User: My target is the large ribosomal subunit protein uL10 from the Parcubacteria group: MAITRQKKEEVVAKAQDIFAKAKTVVFANFKGLTVAEVSELRKTLRAQGVGYSVAKKTLLRRALLGTKIEGTLPALEGEIAIAHGEDELAPARELAVFIKKFSGHLAFVGGIFGGKFVDKAEITSISAIPGMETLRAQFVQLINSPIQRFAVVMSEIAKTKK

My starting nanobody is: QVQLQESGGGLVQPGGSLRLSCIASGRTLIHYLFGWFRQVPGKERTFVSGISWFVDLTYYVNSVKGRFTISRDRAKNTVYLQMNSLKPEDTAVYYCAALHVLTGKTYWGQGTQVTVSS

The two are predicted to dock like this:
């Protein structure tokens, strides 16, 4: 696909804006998605506050010049899908739904999370982090985790042995 | 699989301040919820404050609200507890804990002593 120099500069500028504003950016490879599938994906992601853009790796590298993102950019090939948003977890979580649905046609490559490049394994793990209500329940689990009566009994046993 | 090491405890007068640090070692801290707990000898370990590594989610027990502040520094893999306006009842061993949100496993540090006394 040939695009004008002016169009290339618009793609780079848009990507630079995404990288400056988004709390999380997810990079994904895609192949063989239909127009209907891409339309469904864009619509569903937008409903969750997640933007979806596509750019070639060379334009993305240009957009990343001068950024203060720590770590090493993941290996990018061909055209790259970018899911992005101001919610830290939504881009990875919502894209993961479609990676599962479109198995073989969409796959994580890596991302930007917490100001740092993350690889495929890391972004996959982030995508599995549960939503806020579940996280609050897990805090209740943490709060209630201390050892109580058992710890007192074991301490007294330890004194009698040594 | 995370290892936790607390520091920053010590002796301080009532009304004073201390900052506790919990250094976490591990590759993927992004999966963890962190908490500070404290224990007085002969009593059970109780929750003080908690923070998520990856989102802005914090909790405080009522007795420390407004006096204690939990924070994190992702670059240093460290969770902090800033303790201001310390009272004698804050005297305890303070423990850092981490819960892995995917496995449900909880990991503990070895504790740091805080003593608030004249």
């Amino acid at each position: 696909m040939a695009i004008t120099r002016q169009k290339k500069e618009e793609v780079v500028a848009k990507a630079q804006d995404i990288f400056a504003k988004a709390k999380t950016v997810v990079f994904a490879n895609f192949k063989g998605l239909t127009v209907a599938e891409v339309s469904e994906l864009r619509k569903t992601l937008r409903a969750q506050g997640v933007g979806y853009s596509v750019a070639k790796k060379t334009l993305l590298r240009r957009a990343l010049l001068g950024t203060k993102i720590e770590g090493t950019l993941p290996a990018l090939e061909g055209e790259i899908a970018i899911a992005h948003g101001e919610d830290e977890l939504a881009p990875a979580r919502e894209l993961a739904v479609f990676i599962k649905k479109f198995s073989g046609h969409l796959a994580f490559v890596g991302g930007i999370f917490g100001g740092k490049f993350v690889d495929k394994a890391e972004i996959t793990s982030i995508s599995a982090i549960p939503g806020m209500e579940t996280l609050r329940a897990q805090f209740v689990q943490l709060i209630n985790s201390p050892i109580q009566r058992f710890a007192v009994v074991m301490s007294e046993i330890a004194k009698t042995k040594k | 699989q995370v290892q936790l090491q607390e520091s920053g405890g010590g002796l301080v007068q009532p009304g004073g301040s201390l900052r506790l640090s919990c250094i976490a070692s591990g590759r993927t801290l992004i999966h963890y919820l962190f908490g500070w707990f404290r224990q007085v000898p002969g009593k059970e370990r109780t929750f003080v404050s908690g923070i998520s590594w990856f989102v802005d989610l914090t909790y405080y027990v009522n007795s420390v609200k407004g006096r204690f502040t939990i924070s994190r520094d992702r670059a240093k893999n460290t969770v902090y507890l800033q303790m201001n306006s310390l009272k004698p009842e804050d005297t305890a061993v303070y423990y850092c804990a981490a819960l892995h949100v995917l496995t449900g496993k909880t990991y503990w540090g070895q504790g740091t002593q805080v003593t608030v006394s004249s």

How does it sit?

Advisor: Its three CDR loops and some framework residues cover a largely helical, hydrophobic surface, including target Ile129, Leu135, Phe139 and Leu142, with polar contacts at Glu88, Ser125, Gln138 and Gln141. Numbering is sequential along each chain. Every structure and binding effect here is computed, not measured.

User: Binder Leu99, in CDR3, touches target Gln141 and Leu142. Is binding lost with p.Leu99His?

Advisor: Yes, predicted binding declines. His99 keeps only Leu142, and binder Gly104 loses its backbone hydrogen bond to Gln141. Histidine may lack a polar partner in this pose. The starting design remains the reference.

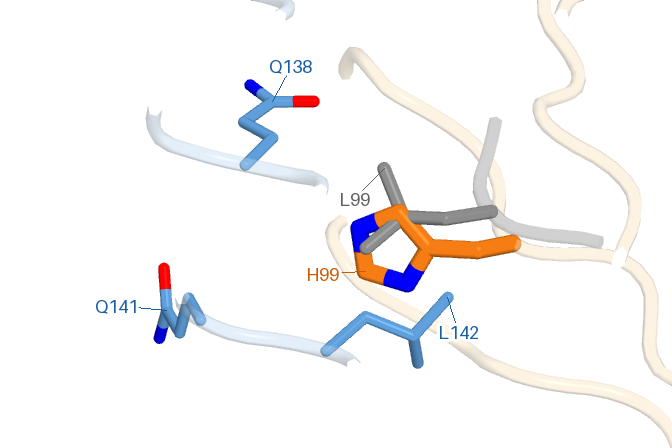
p.Leu99His beside target Gln138, Gln141 and Leu142, with the old side chain gray, the new one orange and target residues blue. The close-ups each come from a single predicted structure, whose polar contacts are dashed; the text goes by what most predictions agree on, which may be fewer bonds.

User: Binder Leu33 meets target Gln138 and Phe139, while Phe54 meets Leu89, Phe113, Ile129 and Leu135. Does p.Leu33Lys/p.Phe54Tyr raise, lower or preserve binding?

Advisor: It lowers predicted binding sharply, leaving no reliable pose. Burying a charge or a hydroxyl in hydrophobic surroundings could be costly, but either substitution could be responsible.

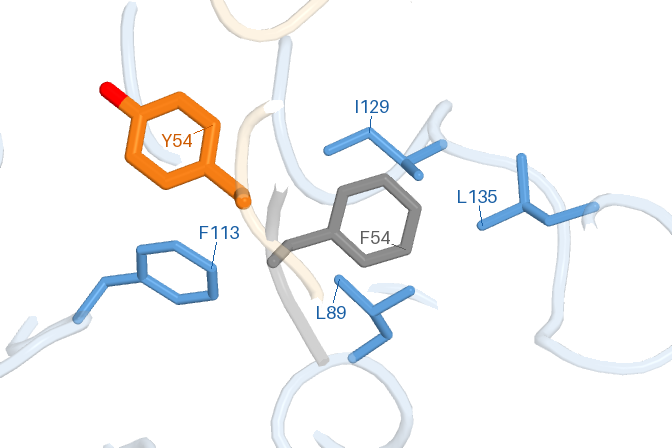
p.Phe54Tyr with target Leu89, Phe113, Ile129 and Leu135.

User: In which direction does p.Phe54Gly, removing that same CDR2 ring, push binding?

Advisor: Nowhere much, in the prediction. Gly54 only grazes target Glu88 and Phe113, but the pose shifts, and binder Ile30 and Phe47 reach Ile129 and Phe139. That may compensate for the ring. The reference stays.

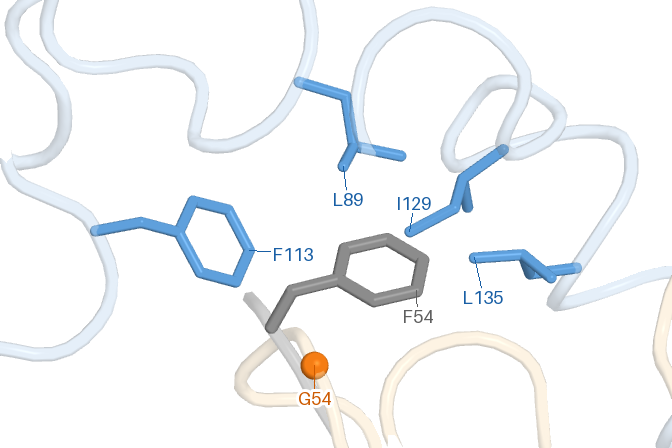
p.Phe54Gly with target Leu89, Phe113, Ile129 and Leu135.

User: Nearby, binder Asp56 just brushes target Glu88. Can I order p.Phe54Val/p.Asp56Ser without worrying about losing binding?

Advisor: Predicted binding improves, so this becomes the reference. Val54 rests against target Phe113 and Ile129, and Ser56 hydrogen-bonds to Glu88, including through backbone. Replacing an acid beside another acid plausibly helps, though the substitutions' contributions aren't separated.

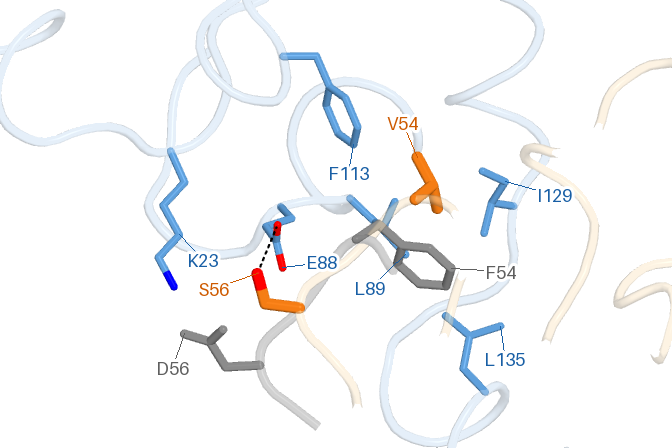
p.Phe54Val/p.Asp56Ser with target Glu88, Leu89, Phe113 and Ile129.

User: Binder Leu57, in CDR2, lies against target Met132, Leu135, Arg136 and Phe139. Explain what p.Leu57Ala does.

Advisor: It severely impairs predicted binding, and no dependable pose emerges. Alanine is probably too short to fill this hydrophobic site, so Leu57 stays.

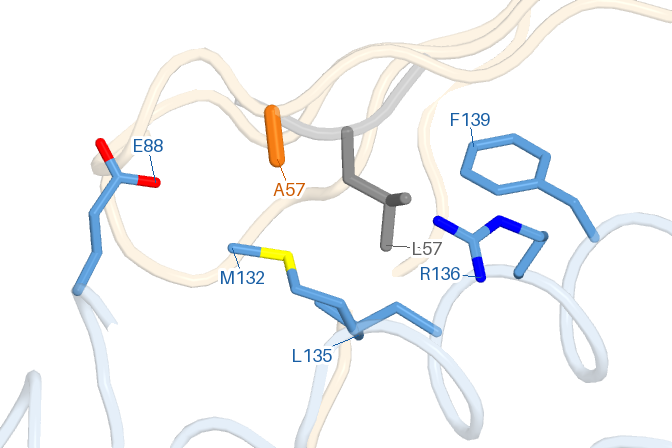
p.Leu57Ala with target Met132, Leu135, Arg136 and Phe139.

User: Binder His31, in CDR1, hydrogen-bonds to the backbone of target Ser125 and touches Ile129. Would p.His31Tyr bind better or worse than the reference?

Advisor: Better, as modelled, and it is carried forward. Tyr31 keeps both contacts and adds packing against Ser125 and Ala128. Its larger ring seems to cover more helix while still donating a hydrogen bond.

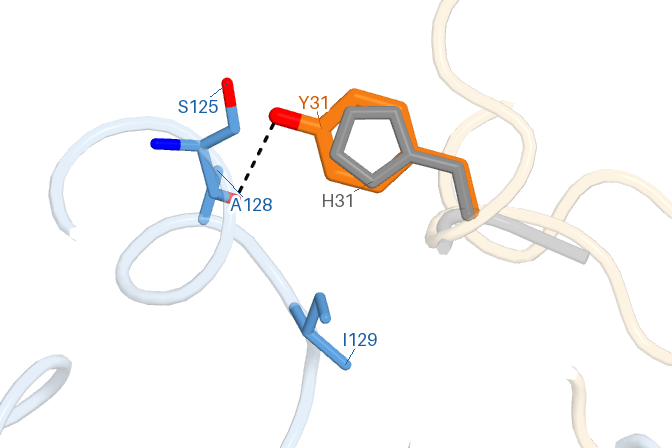
p.His31Tyr with target Ser125, Ala128 and Ile129.

User: Binder Val55, in CDR2, contacts target Glu88, Leu89 and Met132. Is binding lost with p.Val55Arg?

Advisor: Yes, predicted binding falls steeply. Arg55 forms a salt bridge with target Asp87 but approaches the positive Arg93, and binder Tyr31 loses its hydrogen bond and its Ala128 contact. Repulsion and displacement probably outweigh the new bridge. Val55 stays.

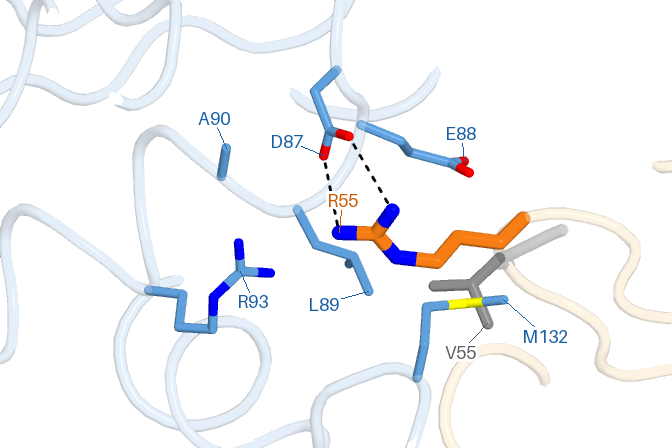
p.Val55Arg near target Asp87, Glu88 and Arg93, with the old binder laid onto the new pose.

User: Binder Ser56 bonds to target Glu88, and Leu99 now touches Gln138, Gln141 and Leu142. Does p.Ser56Asn/p.Leu99Pro raise, lower or preserve binding?

Advisor: It preserves predicted binding, leaving the reference unchanged. Asn56 retains only the backbone bond to Glu88, while Pro99 meets Leu142 and Phe150. Both positions appear tolerant, unless their effects cancel.

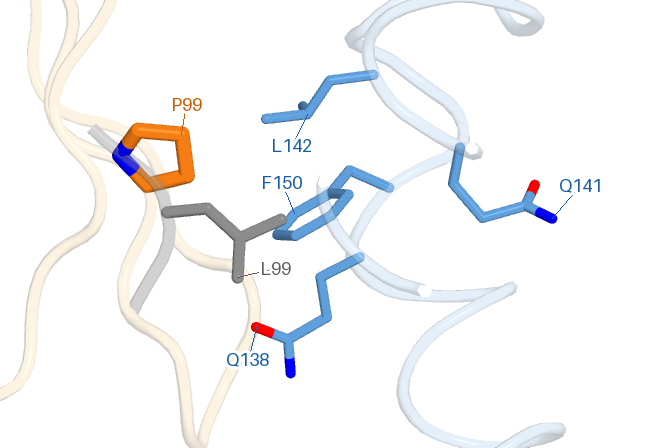
p.Leu99Pro with target Gln138, Gln141, Leu142 and Phe150.

User: Binder Tyr59, in CDR2, leans on target Phe139. Which way does p.Tyr59Leu push binding?

Advisor: Computed binding stays put, as does the reference. Leu59 also reaches Phe139, suggesting that a hydrophobic side chain suffices without the ring or hydroxyl.

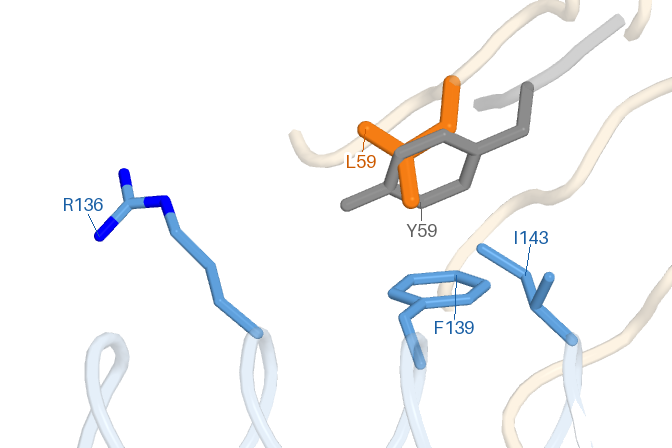
p.Tyr59Leu with target Arg136, Phe139 and Ile143.

User: Binder Leu99 still touches those glutamines and Leu142, and Gly104's backbone bonds to target Gln141. Can I safely order p.Leu99Ser/p.Gly104Pro?

Advisor: Binding is expected to hold steady, so the reference stands. Ser99 keeps only Leu142, and Pro104, which has no backbone NH, makes no lasting contact. The lost interactions seem dispensable here.

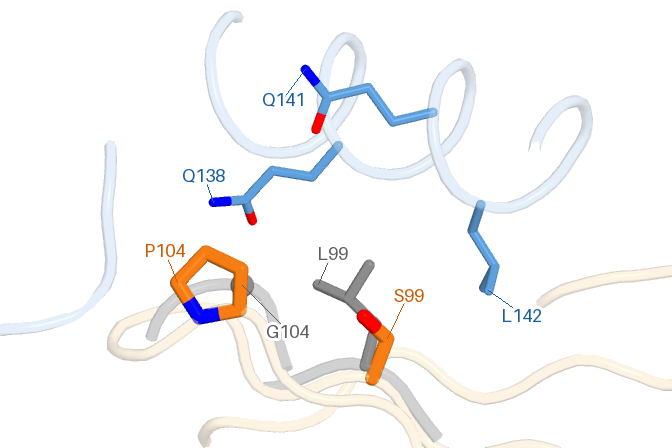
p.Leu99Ser/p.Gly104Pro with target Gln138, Gln141 and Leu142.

User: Binder Tyr31 bonds to target Ser125 and covers Ala128 and Ile129. What does p.Tyr31Gly do?

Advisor: It greatly weakens predicted binding, with no trustworthy pose. Glycine offers neither the ring nor the hydroxyl, probably removing an anchor.

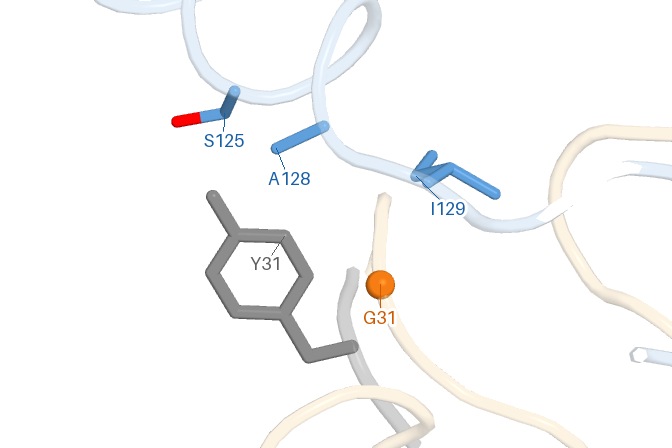
p.Tyr31Gly with target Ser125, Ala128 and Ile129.

User: Would p.Tyr31Leu, at that same site, bind better or worse than the reference?

Advisor: Far worse, in the prediction. Leu31 touches target Ser125 and Ile129 but loses the hydrogen bond and Ala128. Hydrophobic bulk alone seems insufficient, so Tyr31 stays.

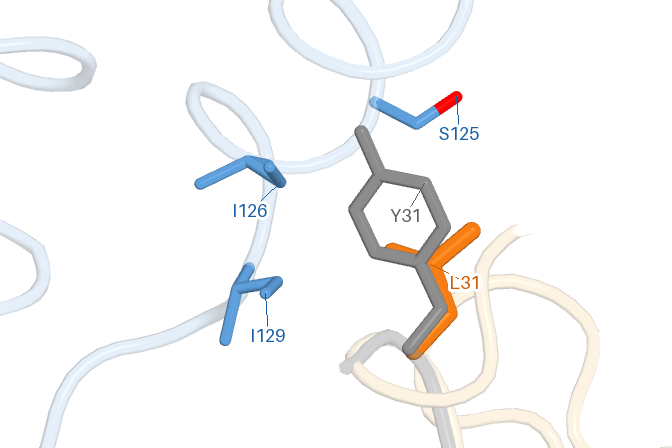
p.Tyr31Leu with target Ser125, Ile126 and Ile129, the old binder laid onto the new pose.

User: Binder Ser52, in CDR2, touches target Phe139, and Leu99 touches Gln138, Gln141 and Leu142. Is binding lost with p.Ser52Ala/p.Leu99His?

Advisor: No, a gain is predicted, making this the reference. Ala52 hardly reaches Phe139, while His99 contacts Leu142 and hydrogen-bonds to Gln138. That bond was absent when histidine fared worse in the first round, so its value may depend on context. Ala52 could also account for the gain.

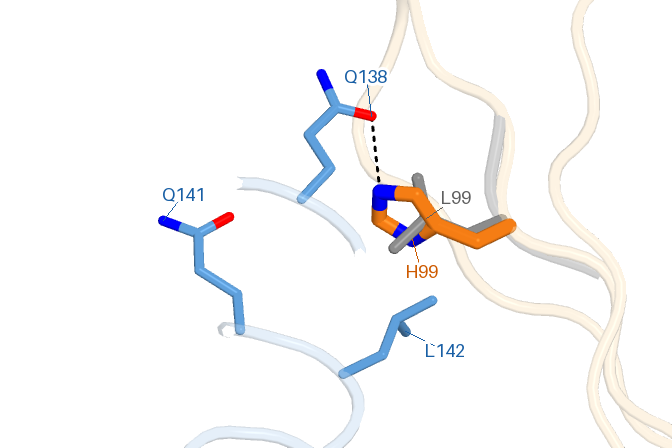
p.Leu99His with target Gln138, Gln141 and Leu142.

User: Binder Ile30, in CDR1, sits against target Ser125 and Ile129, and Tyr59 against Phe139. Does p.Ile30Phe/p.Tyr59Glu raise, lower or preserve binding?

Advisor: It lowers predicted binding considerably and is dropped. Phe30 meets Glu122 and Ile126 instead, Glu59 remains beside Phe139, and binder Tyr31 and Leu57 lose Ala128 and Met132, respectively. The bulkier ring, the charge on a hydrophobic surface, or both may be responsible.

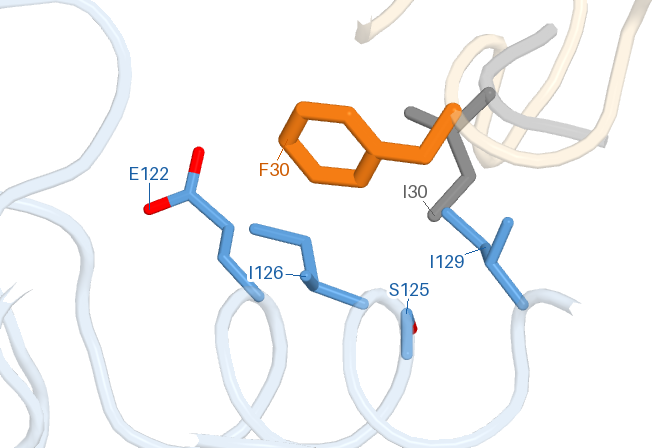
p.Ile30Phe with target Glu122, Ser125, Ile126 and Ile129.

User: Neither binder Thr28, in CDR1, nor Gly104, in CDR3, now has a steady target contact. Where does p.Thr28Asn/p.Gly104Leu push binding?

Advisor: Upward, as computed, and both are carried forward. Asn28 makes no consistent contact, while Leu104 settles against target Gln138. That added packing may help, but an indirect effect of Asn28 remains possible.

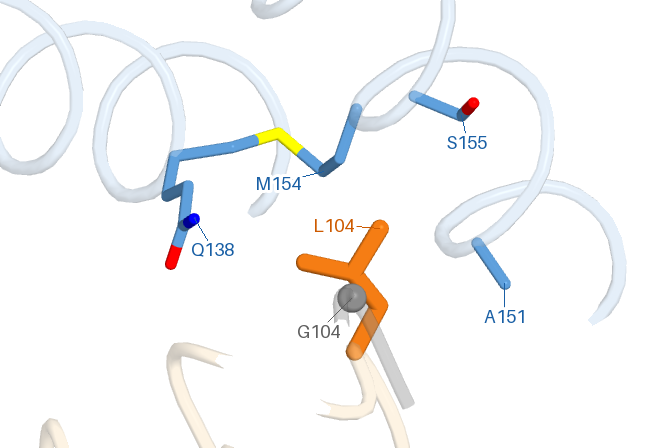
p.Gly104Leu with target Gln138, Ala151, Met154 and Ser155.

User: Binder Val54 touches target Phe113, and Ser56 bonds to Glu88. Can I order p.Val54Phe/p.Ser56Asp without risking binding?

Advisor: No, a large drop is predicted. Phe54 regains Leu89, Ile129 and Leu135, but Asp56 loses the hydrogen bonds to Glu88. Since the ring was dispensable earlier, the acid is a plausible cause, though this round doesn't isolate it.

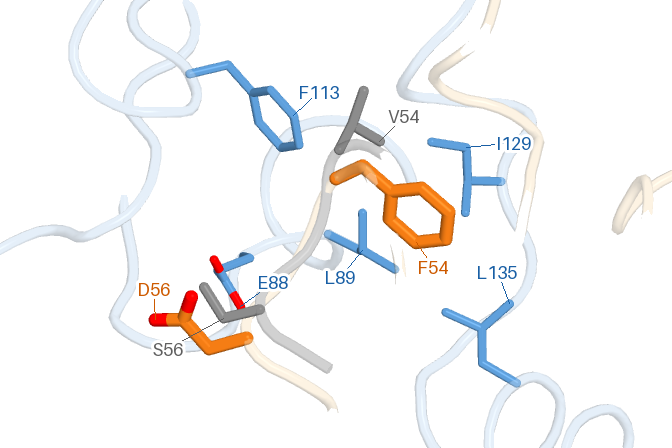
p.Val54Phe/p.Ser56Asp with target Glu88, Leu89, Phe113, Ile129 and Leu135.

User: Which design is best overall, and what does this target want?

Advisor: The best carries p.Thr28Asn/p.His31Tyr/p.Ser52Ala/p.Phe54Val/p.Asp56Ser/p.Leu99His/p.Gly104Leu. It has a confidently modelled interface and is predicted to bind far better than the start.

Its sequence is: QVQLQESGGGLVQPGGSLRLSCIASGRNLIYYLFGWFRQVPGKERTFVSGIAWVVSLTYYVNSVKGRFTISRDRAKNTVYLQMNSLKPEDTAVYYCAAHHVLTLKTYWGQGTQVTVSS

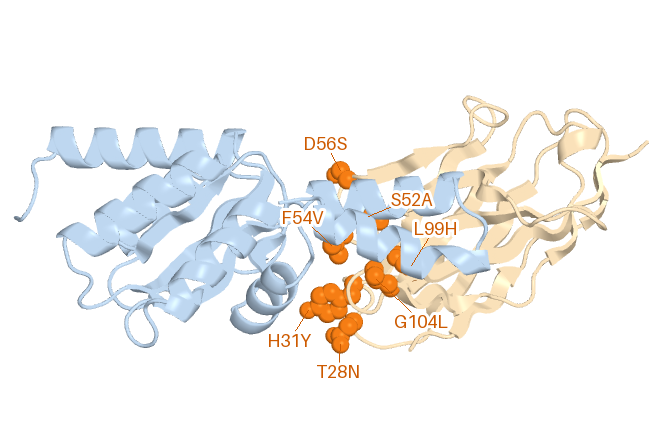
The final complex, with the target pale blue, the binder pale orange and side chains differing from the start as orange spheres.

The predictions most clearly favor two binder anchors: a hydrogen-bonding aromatic at 31, with tyrosine the best tried against target Ser125, Ala128 and Ile129, and a sizeable hydrophobe at 57, with leucine against Met132, Leu135 and Phe139. Around them, they favor compact valines at 54 and 55 and a neutral polar residue at 56 facing target Glu88. Binder position 59 accepts tyrosine or leucine. Positions 99 and 104 are more permissive, with histidine and leucine meeting target Gln138 in the best design.

The predictions argue against shrinking binder Leu57, removing Tyr31's ring and hydrogen bond, or placing arginine at 55. Lys33, Tyr54, Phe30, Glu59 and Asp56 also warrant caution, although each was judged only alongside another substitution.